The target was a LuxR C-terminal-related transcriptional regulator from Nocardia.

Target sequence: MAALAVAHPEDGTALFEQALAVPGAQRWVFDRARIELLYGEHLRRVRATTAARLHLSTAATSFTELRATPWIRRTQAELRAAGETVPSEGSDALTARERSVAELAAAGMTNKQIGEQLFLSARTVSTHLHHVFHKLGITRRGALRDALDRTADR

Starting minibinder: MTDEEEEQLAFERGKALLSQQQEGYKRRIRSKNASAEERDEAAVNLSELERFRKAIEKLDEIAER

All structures and binding outcomes described here were computed, not measured.

The first step, K58R, left predicted binding about where it was. On the binder's second helix, Lys58 had only grazed the target's Leu15. Arginine packed against it, and binder Glu6 reached target Thr124, but without evident benefit. The starting sequence remained the working design.

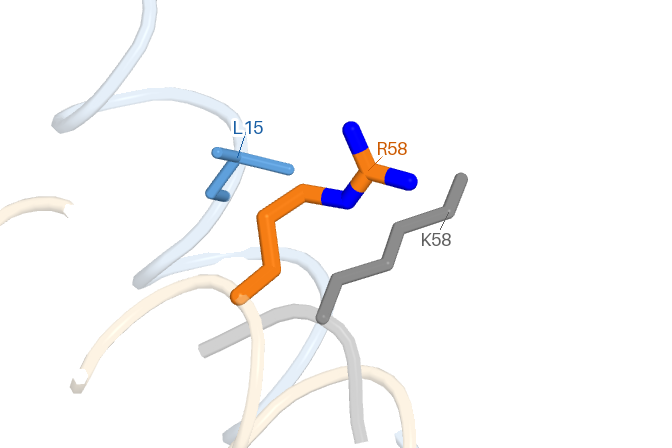
K58R beside target Leu15, with the old side chain in gray, the new one in orange and the target's residues in blue. Throughout, dashed lines are the polar contacts of just the one model drawn; some don't hold up in repeat predictions, and the text doesn't count them.

Predicted binding after L18R was reduced. Leu18, on the binder's first helix, had rested against the target's Trp28, and the arginine variant could not be placed with confidence. A long, charged side chain probably suited this hydrophobic contact poorly, and leucine was retained.

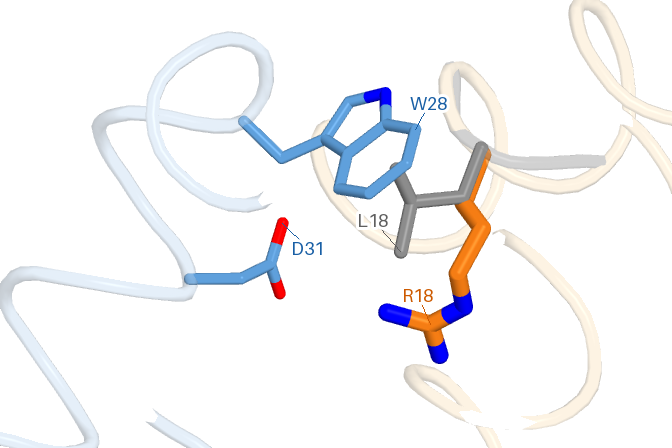
L18R laid onto the earlier pose, near target Trp28 and Asp31.

Pairing L18S with A63S gave a predicted regression from the working design. Binder Ser18 exchanged packing on target Trp28 for a hydrogen bond to target Asp31, while position 63 lost its faint contact with target Leu38. The pose shifted, adding packing elsewhere but breaking the hydrogen bond from binder Gln21 to Trp28. Neither mutation was kept.

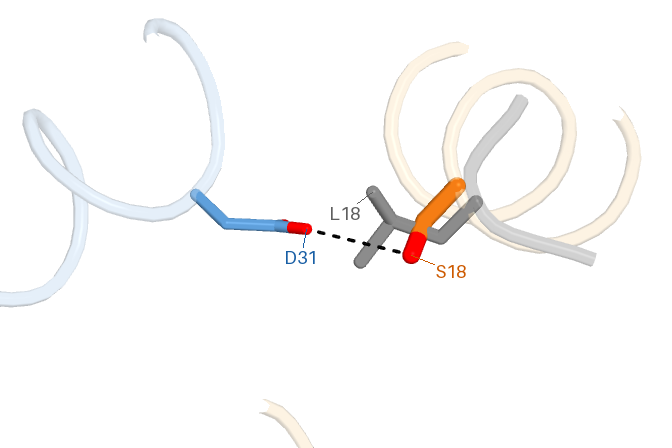
L18S near target Asp31, with the old binder laid onto the new pose.

With L59F, the modelled affinity fell. On the binder's second helix, Leu59 had fitted against the target's Leu15, Phe16 and Ile35. Phenylalanine reached target Leu38 but left Leu15, and binder Phe52 lost Ile35. The ring may have been too bulky for this patch, and it was discarded.

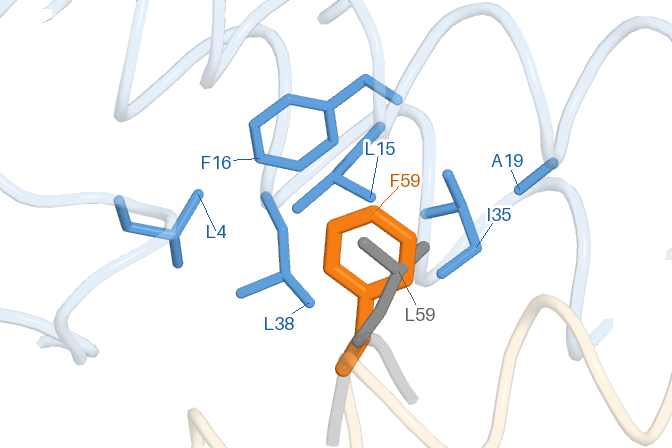
L59F among target Leu15, Phe16, Ile35 and Leu38, with the old binder laid onto the new pose.

Introducing L49P sharply lowered the predicted affinity. Binder Leu49 had packed against target Trp28, and no reliable pose emerged with proline. Lacking a backbone amide hydrogen, proline probably disturbed the second helix as well as removing that packing. Leucine stayed.

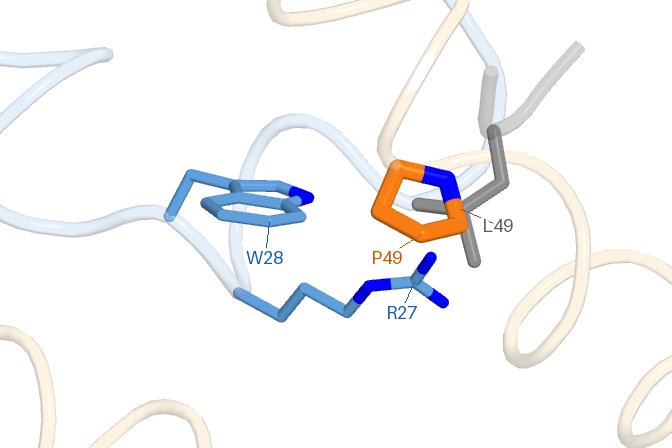
L49P beside target Arg27 and Trp28.

The prediction for A10S with A55L was a large gain in binding. On the first helix, Ser10 replaced alanine's contact with target Phe30 by a hydrogen bond to target Trp71. On the second, Leu55 kept target Ala19 and extended to the adjacent Gln18. The new polar bond, the larger nonpolar surface or both could have been responsible, and the pair entered the working design.

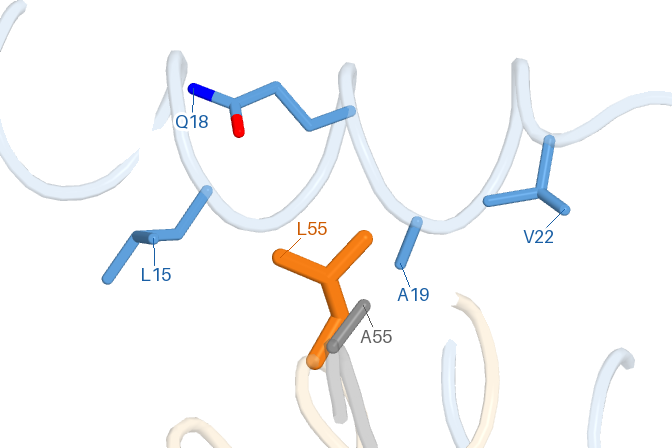
A55L among target Leu15, Gln18, Ala19 and Val22.

Together, F11H and E48Q moved predicted binding in neither direction. Binder His11 kept phenylalanine's packing against target Arg34 and added a hydrogen bond to it. Binder Gln48 stayed on target Pro23, but a hydrogen bond replaced the salt bridge to target Arg27. Both positions thus kept their partners, perhaps explaining the tie, and neither mutation was adopted.

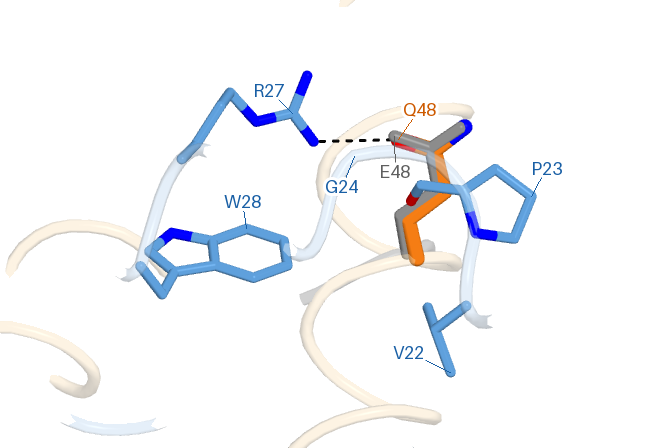
E48Q near target Pro23 and Arg27.

After F11E and E48W, computed binding was weaker. Binder Glu11 added a salt bridge to target Arg34 and packing on target Trp71. Binder Trp48 lay against the target's Val22 and Pro23 but gave up the salt bridge to Arg27. Losing that polar contact may have outweighed the gains, although the mutations were not separated. Both were dropped.

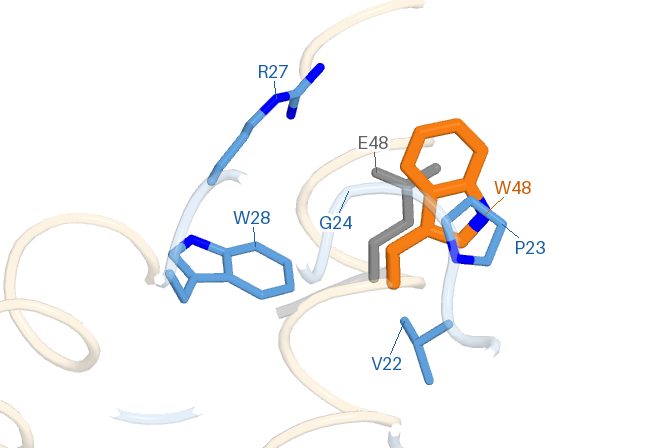
E48W near target Val22, Pro23 and Arg27.

The combination of L49Y and R65D was a severe predicted regression. It yielded no dependable pose and was set aside. Binder Arg65, in the terminal loop, had made no stable target contact, so the likelier cause was a bulky tyrosine replacing the leucine against target Trp28.

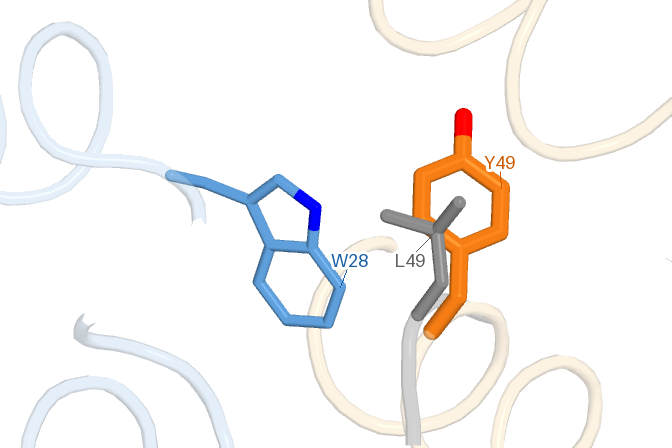
L49Y laid onto the earlier pose, beside target Trp28.

With L18F and F52Q, the expected affinity fell steeply. Binder Leu18 and Phe52 had both contacted the target's Trp28 and Asp31, with Phe52 also covering its Val22 and Ala25. The variant could not be positioned reliably and was rejected. Crowding at position 18 and loss of the ring at position 52 were both plausible causes.

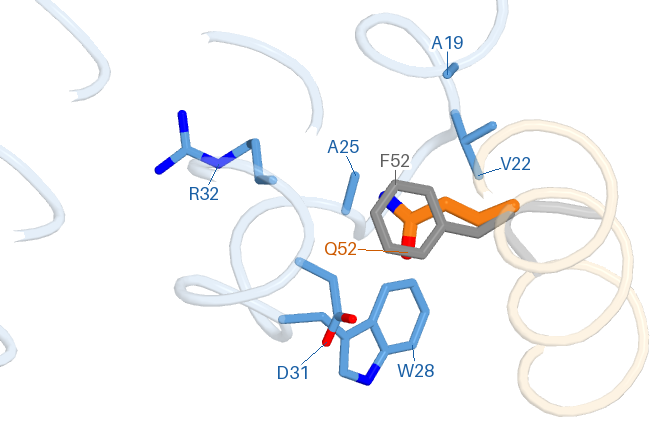
F52Q laid onto the earlier pose, among target Val22, Ala25, Trp28 and Asp31.

Introducing L18N greatly lowered the modelled affinity. Like serine earlier, asparagine hydrogen-bonded to target Asp31 and lost the packing on target Trp28. A polar bond apparently could not replace leucine's hydrophobic fit, and the working design stood.

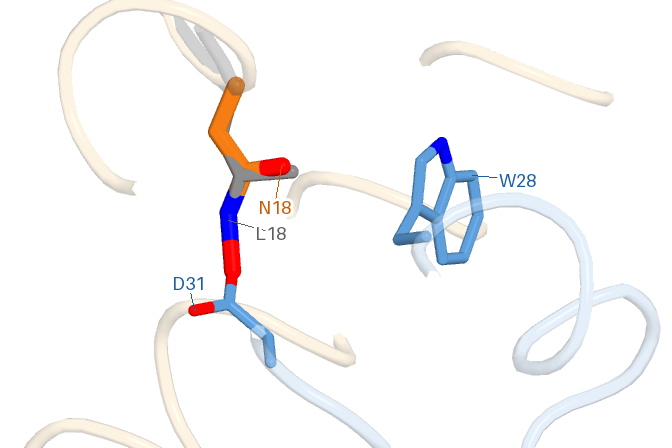
L18N near target Trp28 and Asp31, with the old binder laid onto the new pose.

The computed verdict on E7Q was a gain in binding. On the first helix, Glu7 had packed against the target's Pro70 and Trp71 and formed a salt bridge with its Arg74. Glutamine preserved the packing and hydrogen-bonded to both Arg74 and the Pro70 backbone. Its amide can donate to a backbone carbonyl, as a carboxylate cannot, which probably explained the gain. The mutation was carried forward.

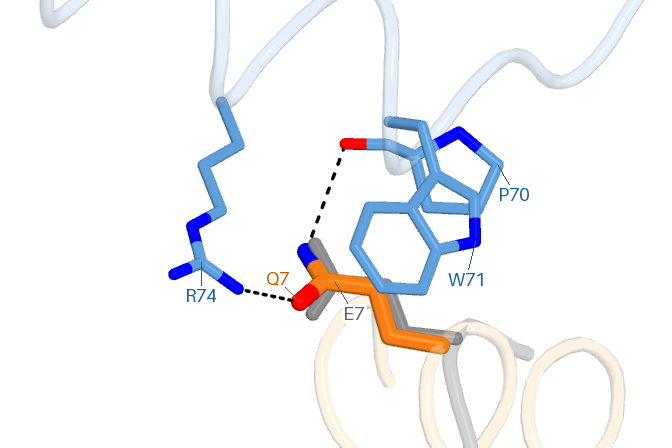
E7Q beside target Pro70, Trp71 and Arg74.

For R51W with L55N, predicted binding went sharply downward. Binder Trp51 packed against target Val22, as arginine had. Binder Asn55 kept target Ala19 but traded packing on target Gln18 for a hydrogen bond. This suggested a preference for a nonpolar residue at position 55, although the tryptophan may have shared the blame. Neither was retained.

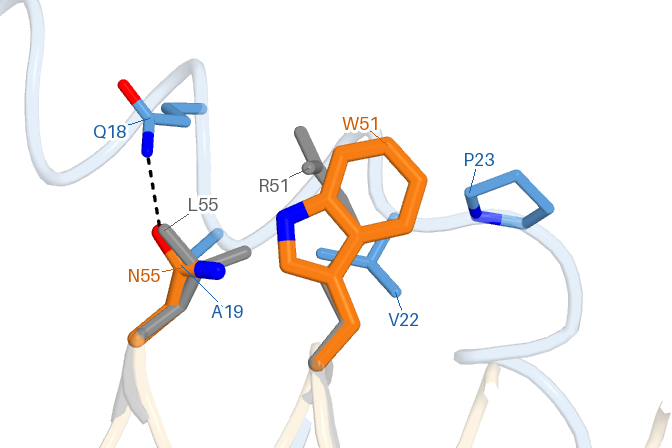
L55N and R51W near target Gln18, Ala19 and Val22, with the old binder laid onto the new pose.

Modelled binding after L49T was much reduced. Threonine still touched target Trp28, while binder Leu18 lost target Asp31 and some packing appeared elsewhere. These changes did not readily explain so large a loss, though a short, β-branched residue may have supported the helix and covered the ring less well. Leucine was kept.

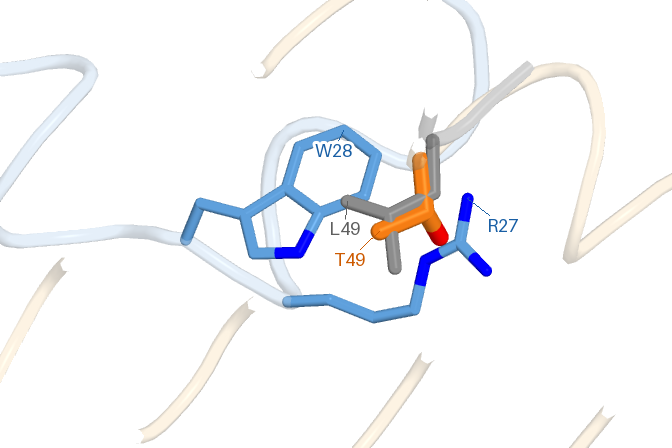
L49T near target Arg27 and Trp28, with the old binder laid onto the new pose.

Combining Q7E with L18E produced a large predicted regression, and the pair was discarded. No trustworthy pose was obtained. The first mutation undid the favorable amide at position 7, and the second put a negative charge where leucine had met the target's Trp28 and Asp31, possibly repelling the aspartate.

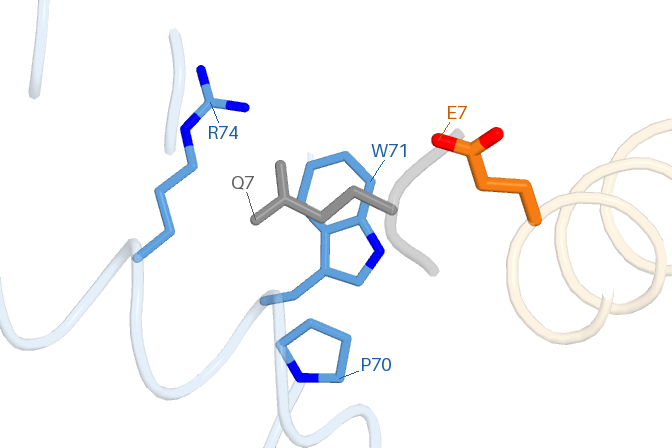
Q7E laid onto the earlier pose, beside target Pro70, Trp71 and Arg74.

With F11K and I56L, the predicted affinity rose. Binder Lys11 still packed against target Arg34 despite their like charges, and binder Leu56 kept isoleucine's contacts with target Asp31 and Ile35. Elsewhere, binder Ser10 gained target Phe30, and binder Phe52 regained Ile35. Those additions had also accompanied L49T, so the contacts left the improvement unexplained. Both mutations joined the working design.

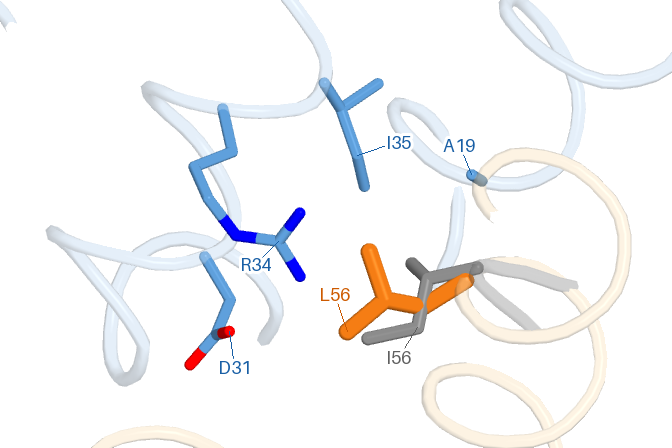
I56L among target Asp31, Arg34 and Ile35.

Introducing S47R and L59I kept the computed affinity about the same. Binder position 47 made no lasting target contact with either side chain. Binder Ile59 held the target's Leu15, Phe16 and Ile35 and added Leu38, while binder Arg51 lost a hydrogen bond to target Gln18. The patch seemed to tolerate either aliphatic isomer, but the pair was not adopted.

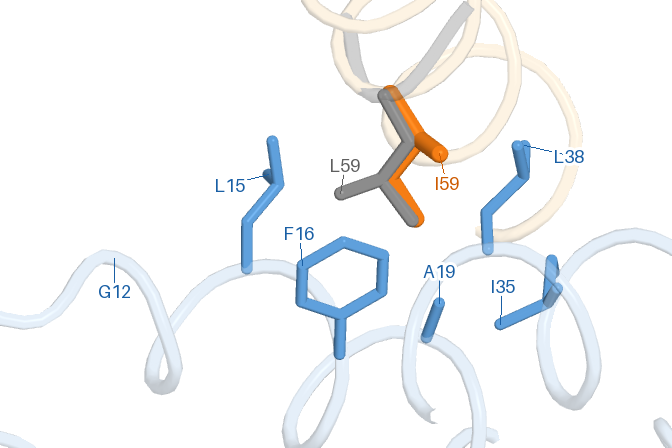
L59I among target Leu15, Phe16, Ile35 and Leu38.

The prediction for Y25F was essentially no change in binding. Removing the hydroxyl from Tyr25, on the binder's first helix, abolished its hydrogen bond to target Arg27 and left no persistent contact. That bond apparently contributed little, and tyrosine remained.

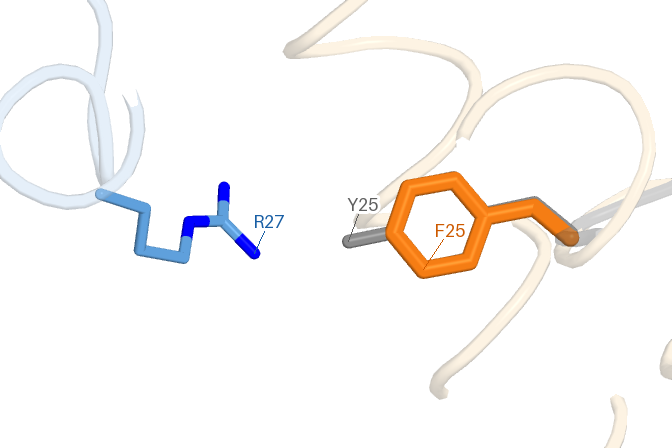
Y25F beside target Arg27.

The best design overall carried E7Q, A10S, F11K, A55L and I56L. It was predicted to bind far better than the start, through a confidently modelled interface.

Final sequence: MTDEEEQQLSKERGKALLSQQQEGYKRRIRSKNASAEERDEAAVNLSELERFRKLLEKLDEIAER

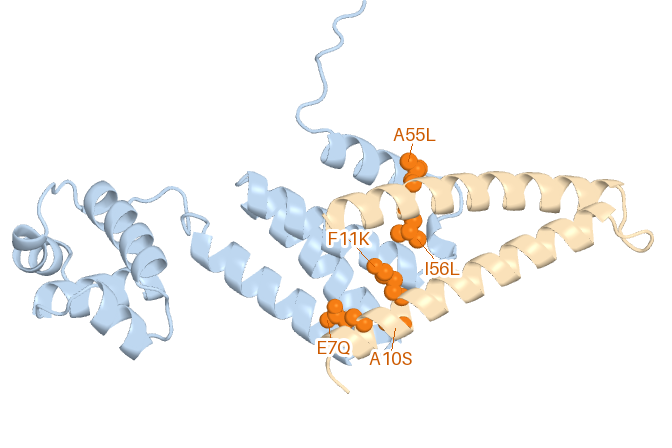
The final complex, with the target in pale blue, the binder in pale orange and the side chains that differ from the start as orange spheres.

The predictions favored a hydrophobic core in which binder Leu18, Leu49 and Phe52 surrounded target Trp28. Beside it, aliphatic side chains at binder positions 55, 56 and 59 covered the target's Leu15, Phe16, Ala19 and Ile35. Around target Pro70 and Trp71, they favored neutral hydrogen-bond partners, namely glutamine at position 7 and perhaps serine at position 10, which was tested only alongside Leu55. Salt bridges from binder Asp3, Glu48 and Asp60 to target Arg73, Arg27 and Arg34, respectively, flanked these contacts, while positions 11, 25, 47 and 58 tolerated some variation.

The changes to avoid, on these predictions, were polar or charged residues at position 18, proline or threonine at 49, and phenylalanine at 59. Paired mutations also cautioned, less conclusively, against polar residues at 52 and 55 and large aromatic ones at 48, 49 and 51.